# Nanobody substitutions at the surface of an 8-oxo-dGTP diphosphatase

A glycine sits just past the last helix of the target, an 8-oxo-dGTP diphosphatase from the Microgenomates group, and its lack of a side chain leaves the backbone there open to a binder. This loop, the end of the helix and the neighbouring strands make up most of the site addressed by a 113-residue nanobody (VHH). All structures and binding outcomes here are computed predictions, with no affinity measurements behind them.

Target sequence, possibly one domain of the enzyme: MTSKMRKVPKIVTLFILNSENKLLIVKRSKNKWILADKWGYPGGVMEKGETTETAVHREVVPKVGFDVTIANIGKKQRMILSNKEVDVIPVLCRSDSSEVKLNYKNSKYKWIDPKELLTYNLGVKKDFVIKMTKSVGLIIQ

Starting nanobody: QVQLVESGGGLVQPGRSLRLSCAASGYDGVINNSAWYRQAPGKQRELVASIDINGNTNYADSVKGRFTISRDNGKNTVYLQMNSLKPEDTAVYYCNVFLGLYWGQGTQVTVSS

Here is the predicted structure of the unmutated complex.
Amino acid sequence: MTSKMRKVPKIVTLFILNSENKLLIVKRSKNKWILADKWGYPGGVMEKGETTETAVHREVVPKVGFDVTIANIGKKQRMILSNKEVDVIPVLCRSDSSEVKLNYKNSKYKWIDPKELLTYNLGVKKDFVIKMTKSVGLIIQ
Amino acid sequence: QVQLVESGGGLVQPGRSLRLSCAASGYDGVINNSAWYRQAPGKQRELVASIDINGNTNYADSVKGRFTISRDNGKNTVYLQMNSLKPEDTAVYYCNVFLGLYWGQGTQVTVSS
Repeated sequence: MTSKMRKVPKIVTLFILNSENKLLIVKRSKNKWILADKWGYPGGVMEKGETTETAVHREVVPKVGFDVTIANIGKKQRMILSNKEVDVIPVLCRSDSSEVKLNYKNSKYKWIDPKELLTYNLGVKKDFVIKMTKSVGLIIQ
Repeated sequence: QVQLVESGGGLVQPGRSLRLSCAASGYDGVINNSAWYRQAPGKQRELVASIDINGNTNYADSVKGRFTISRDNGKNTVYLQMNSLKPEDTAVYYCNVFLGLYWGQGTQVTVSS
């Protein structure tokens, strides 16, 4: 058996900036299996054959209550998330709305200065966060 | 740091052509939303041309048919081909990326006989 028979899930991860260039972070609900009660970003698993653009628009409205415009699509990056390999596609997005309507998967949200991002409990290594944000051109330090 | 470097401006006679370049660095993404704006003396900055992540373009009416925006993702560079230049095209031209998040410092285009 070759490694090509094991498919790694692809996840879009959305770095959303509002008109004041504040970054949206969301806190995962405590009952989630992965990264429970940690700060992170809107996103989700891509469907088979789905483009990154389609996945972004399909995922964002149910999660935060508004749609976005894609500013930059970053490079796919492999990581271990809660003992599972995943491929993460970071996407920089812009929104004219700051009014967030979370679904059940997230309990809280904040619009933060991107330079404060690494002060939050994100549940992943800082090096990976830096790599993702640099990939999409978001300055966090 | 994200950096944008514009080049290709200059002084030209009416009816001639120029090609502006905007080289971007400091990020690893390969597809972005980009635009060219211009600001003439005494006027507000205006959109000249844009290209979105899908390659769809948009142009100001005053330049449609004369100017062409393009990009080379391999070089991370956005271009503005400006043909049939008129004195009214005289301005400082600015590029931006990521829907206005980052701007270049501008390059002067002067069209005068």

Residues are numbered sequentially along each chain, not by an antibody scheme. In the starting model, the binder's CDR1 lies against the target's Ala71 to Lys75 and reaches Ser135 and the glycine, Gly137. CDR2 meets target Glu53 and Ile70, while CDR3 spans the strands and the C-terminal loop. Each variant is made from the running best and compared with it.

## 1. D28E

Binder Asp28, in CDR1, rests against target Lys75 and Ser135 and shares a main-chain hydrogen bond with Ser135. D28E keeps the negative charge and adds a methylene group. The variant outperforms the starting design in silico and becomes the running best.

Glu28 itself has no persistent contact with the target, but the interactions around it change. Binder Tyr27 gains hydrogen bonds to target Asn72 and the Ser135 backbone. Meanwhile, binder Gly29 and Asn33 lose their main-chain bonds to Ser135 and Ala71, respectively, and binder Asn32 no longer packs against Asn72. The benefit is probably indirect, arising from a CDR1 arrangement that places Tyr27 better.

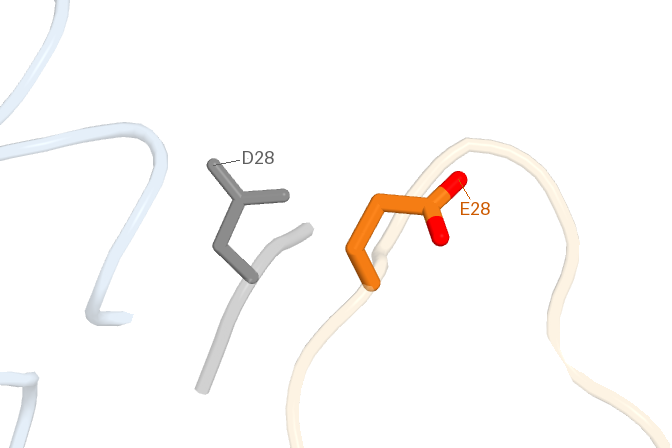
D28E with the old binder laid onto the new pose, the old side chain in gray and the new in orange; target residues, blue in the close-ups, are too distant to be drawn here. These views use one predicted model apiece and draw its polar contacts as dashes; the text goes by what most predictions agree on, which may be fewer bonds.

## 2. N33P

In the running best, Asn33 of the binder's CDR1 packs against Ala71 on a target strand. N33P replaces its amide with a ring that constrains the backbone. The modelled interface deteriorates, and Asn33 stays.

Pro33 still lies against Ala71, so the contacts do not explain the decline. Proline cannot donate a hydrogen bond and restricts loop geometry, either of which might be a drawback beside a strand.

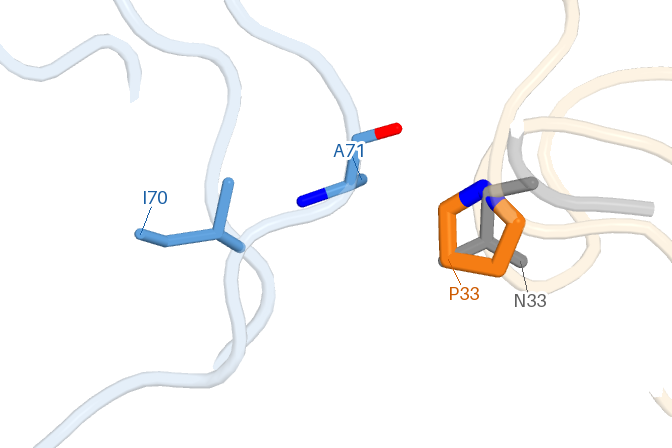
N33P beside target Ile70 and Ala71.

## 3. Y102Q

Tyr102, in the binder's CDR3, hydrogen-bonds to the backbone of target Gly137 and packs against Ile139. Y102Q offers a flexible amide in place of the phenol. This variant underperforms by a wide margin in silico and is set aside.

No reliable binding pose emerges, so new contacts cannot be assigned. Glutamine can form hydrogen bonds, but it presumably lacks the reach and flat surface needed to serve Gly137 and Ile139 together.

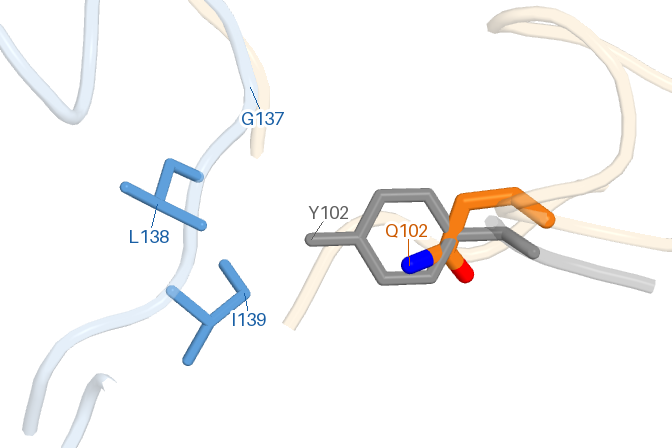
Y102Q with target Gly137, Leu138 and Ile139.

## 4. Y102S

Y102S puts a hydroxyl on a much shorter side chain where binder Tyr102 engages the target's Gly137 backbone and Ile139. The modelled interface deteriorates sharply, leaving the running best unchanged.

The placement of the nanobody is again uncertain. A hydroxyl alone seems insufficient, probably because serine holds it close to the binder's backbone and offers Ile139 almost no nonpolar surface.

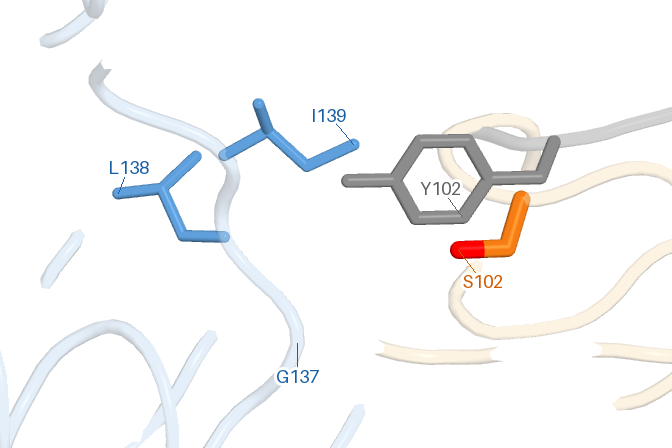
Y102S with the target loop from Gly137 to Ile139.

## 5. Y27W

Binder Tyr27, in CDR1, hydrogen-bonds to target Asn72 and the Ser135 backbone while lying against Gly137. Y27W enlarges the aromatic system and removes the hydroxyl. In silico, the variant underperforms the running best, so tyrosine is retained.

Trp27 keeps the contact with Gly137 but makes none of tyrosine's hydrogen bonds. Elsewhere, binder Asn32 now packs against target Asn72 and bonds to the Ile73 backbone, and binder Phe98 reaches Gly137. These gains apparently fail to compensate, suggesting that a ring suits the exposed glycine but that the hydroxyl adds a useful link between strand and helix.

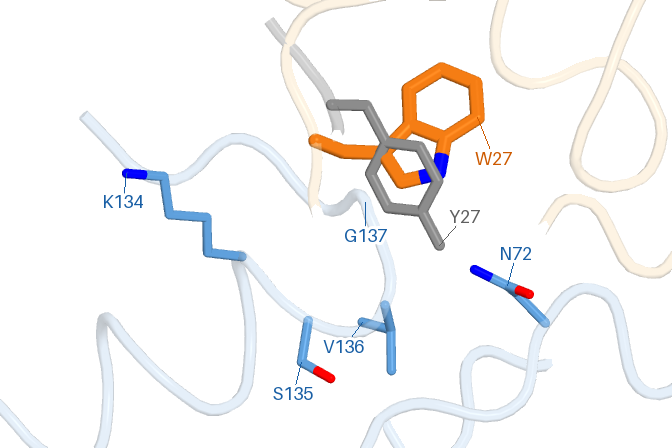
Y27W with target Asn72 and Lys134 to Gly137.

## 6. F98T

Phe98 of the binder's CDR3 covers target Ala71, Asn72 and Leu92. F98T exchanges its ring for a small, branched, polar side chain. The result is a large deterioration of the modelled interface, and the substitution is dropped.

The prediction does not settle on a trustworthy complex. Ala71 and Leu92 present nonpolar surface that a phenyl ring can bury, and threonine is likely too short to span it.

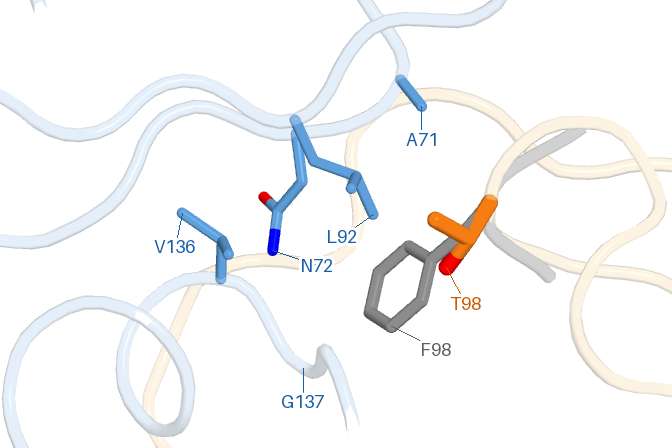
F98T with target Ala71, Asn72, Leu92, Val136 and Gly137.

## 7. Y27Q

Y27Q tests a polar, non-aromatic side chain in place of binder Tyr27, which bonds to target Asn72 and Ser135 and rests on Gly137. The variant underperforms heavily in silico and is not carried forward.

Its binding orientation cannot be established with confidence. Because tryptophan costs less at this position, a rigid ring against Gly137 appears to matter in a way that glutamine's hydrogen-bonding capacity cannot replace.

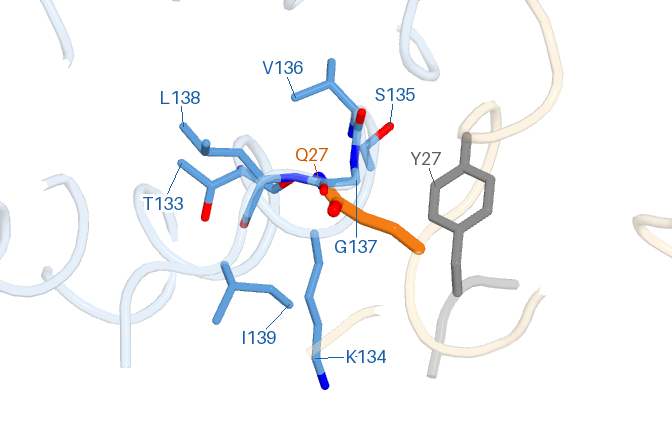
Y27Q laid onto the earlier design's pose, with target Thr133 to Ile139.

## 8. N33F

N33F introduces a bulky hydrophobic ring where binder Asn33 packs against target Ala71. The modelled interface deteriorates markedly, and the running best stands.

Phe33 only grazes target Ile70 and Ala71. Although both are nonpolar, the ring finds little to pack against, which suggests that this position has no pocket for a large side chain.

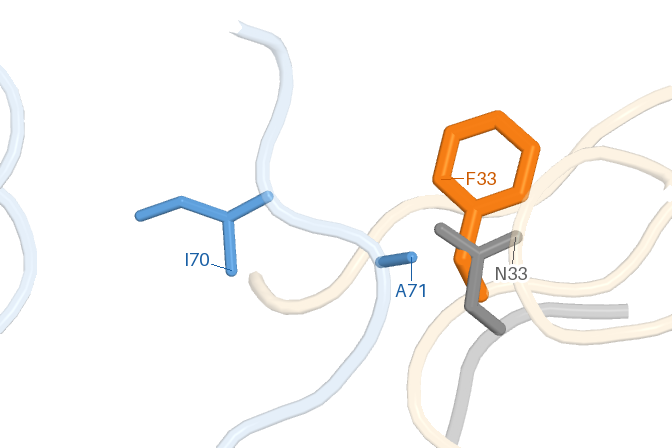
N33F next to target Ile70 and Ala71.

## 9. Y102N

With Y102N, a short amide replaces the binder tyrosine that bonds to the target's Gly137 backbone and contacts Ile139. This variant greatly underperforms in silico, so Tyr102 remains.

As with glutamine and serine, no dependable pose is obtained. Smaller polar residues seem unable to reproduce tyrosine's combination of reach and packing, although these variants do not separate the ring's contribution from the hydroxyl's.

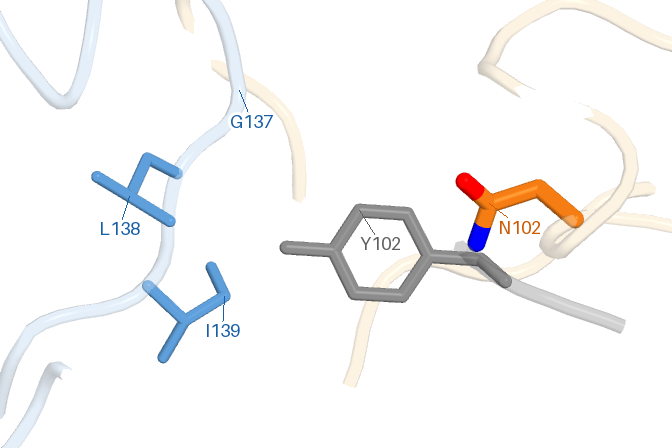
Y102N near target Gly137, Leu138 and Ile139.

## 10. L99G

Binder Leu99, in CDR3, packs against target Thr69, Ala71 and Arg94, and its backbone hydrogen-bonds to Arg94. L99G removes the side chain. A steep deterioration of the modelled interface follows, and leucine is kept.

The variant has no well-defined position on the target. Glycine could in principle keep the backbone bond, so the likely causes are lost nonpolar packing and a more flexible CDR3.

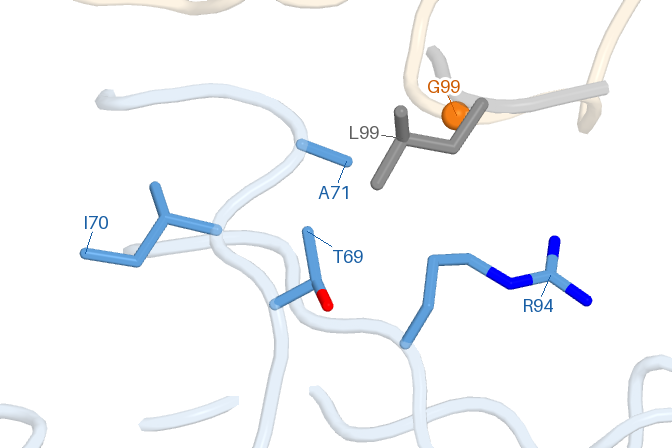
L99G with target Thr69, Ile70, Ala71 and Arg94.

## 11. N33T

N33T places a compact, β-branched residue with a hydroxyl where binder Asn33 meets target Ala71. The modelled interface improves substantially, and D28E+N33T becomes the running best.

Thr33 preserves the packing against Ala71 and adds a hydrogen bond to its backbone. Threonine plausibly suits this strand because it holds a hydroxyl and a methyl group at short range, providing polar and nonpolar contact without the bulk of phenylalanine or the constraint of proline.

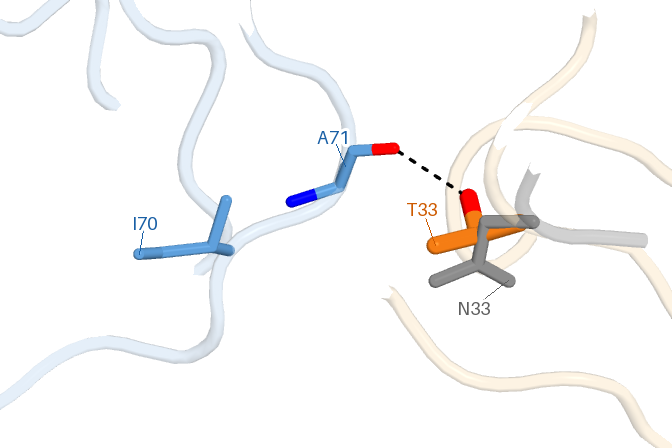
N33T with target Ile70 and Ala71.

## 12. T33D

Binder Thr33 now packs against target Ala71 and bonds to its backbone. T33D substitutes a short carboxylate. The variant underperforms the new running best in silico and is discarded.

Asp33 loses the hydrogen bond and makes only marginal contact with Ala71. Binder Ile53, in CDR2, also picks up target Ala71 while releasing Asn72 and Ile73. A charged aspartate cannot donate a hydrogen bond and is costly to desolvate, which may make it a poor partner for this stretch of backbone.

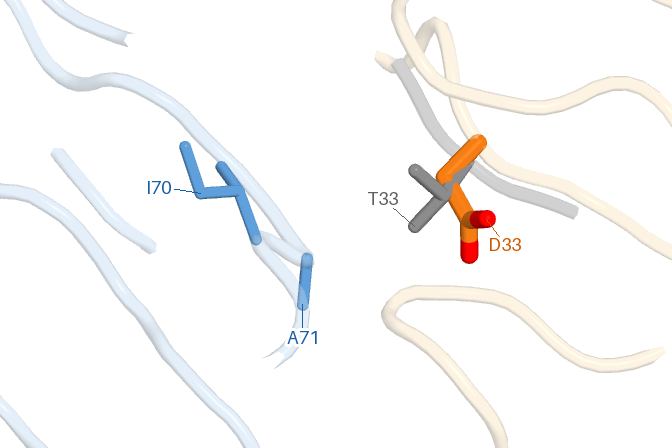
T33D beside target Ile70 and Ala71.

## 13. T33R

T33R brings a long, positively charged side chain to the position where binder Thr33 packs on and bonds to target Ala71. Here the modelled interface deteriorates severely, and threonine is retained.

Arg33 still contacts Ala71 but bonds to the backbone of target Ile70 instead. The contacts alone do not account for so large a decline. Together with the phenylalanine result, it suggests that large side chains fit poorly here, even when they find a hydrogen bond.

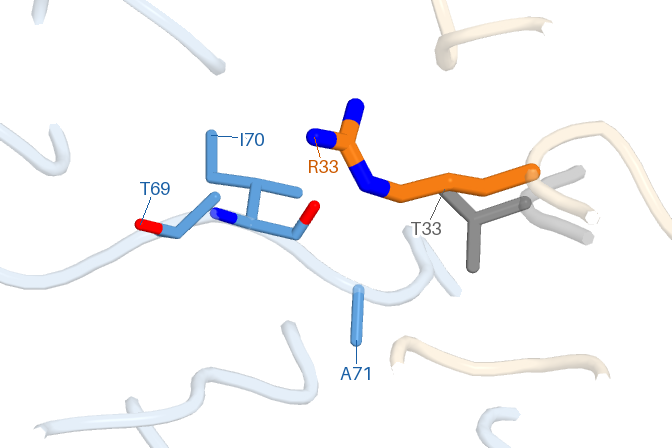
T33R with target Thr69, Ile70 and Ala71.

## 14. Y27A

In the running best, binder Tyr27 bonds to target Asn72 and the Ser135 backbone and lies against Val136 and Gly137. Y27A trims it to a methyl group. The variant underperforms by a large margin in silico and is not adopted.

Ala27 maintains no lasting contact with the target. Binder Glu28 now packs against target Lys134, and binder Tyr102 bonds to the Ile139 backbone, but these additions evidently do not offset the loss. Across the substitutions at position 27, losing the ring appears more damaging than exchanging it for another.

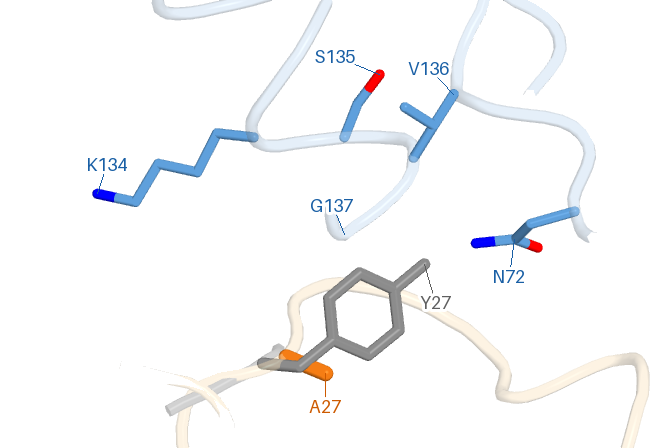
Y27A with target Asn72 and the segment from Lys134 to Gly137.

## 15. L101I

Leu101, in the binder's CDR3, packs against Leu17 on a target strand. L101I keeps the size and hydrophobicity but moves the branch point toward the backbone. The modelled interface deteriorates, so Leu101 stays.

Ile101 retains the Leu17 contact and also reaches target Leu92 and Arg94. This broader contact does not explain the outcome, though β-branching might disfavor the local CDR3 conformation.

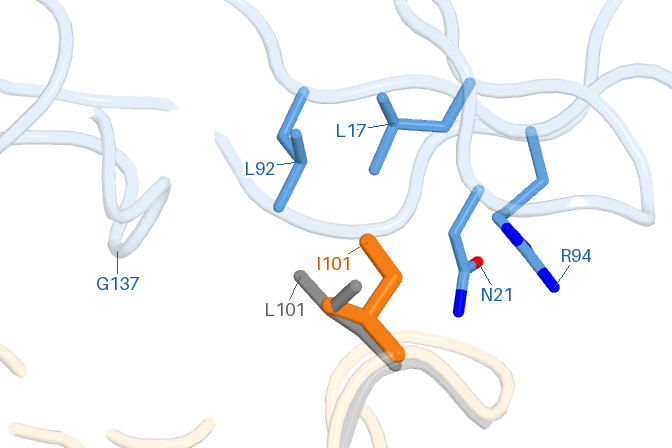
L101I with target Leu17, Asn21, Leu92, Arg94 and Gly137.

## Final design and requirements of the site

The best design overall is D28E+N33T. It far outperforms the starting nanobody in silico, and its interface is predicted with confidence.

Final sequence: QVQLVESGGGLVQPGRSLRLSCAASGYEGVINTSAWYRQAPGKQRELVASIDINGNTNYADSVKGRFTISRDNGKNTVYLQMNSLKPEDTAVYYCNVFLGLYWGQGTQVTVSS

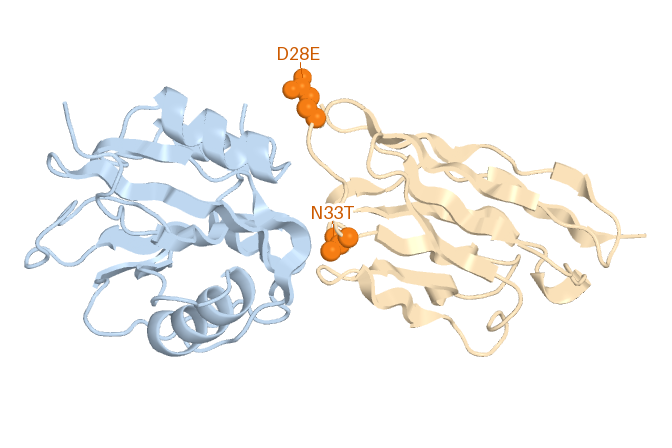
The final complex, with the target in pale blue, the binder in pale orange and the side chains that differ from the start as orange spheres.

At the target's last helix and the loop beyond it, the predictions favor tyrosines that combine ring packing with hydrogen bonds to the backbone. Binder Tyr27 links target Asn72 to Ser135 while covering Val136 and Gly137, and binder Tyr102 bonds to Gly137 while packing against Ile139. Glutamate is preferred to aspartate at binder position 28, probably through its effect on CDR1.

On the strands, the predictions favor a compact hydrogen-bonding residue, threonine, at binder position 33 against target Ala71. They also favor hydrophobic CDR3 side chains: Phe98 over target Ala71, Asn72 and Leu92, Leu99 against Thr69, Ala71 and Arg94, and Leu101 against Leu17. Binder Val2, Asn32, Ile53 and Asn54 complete the interface, but their preferences are untested.

The changes to avoid, on these predictions, are smaller side chains at binder positions 27, 98, 99 and 102, and bulk, charge or proline at position 33. Even the conservative exchanges to tryptophan at 27 and isoleucine at 101 are disfavored, despite the new contacts they bring.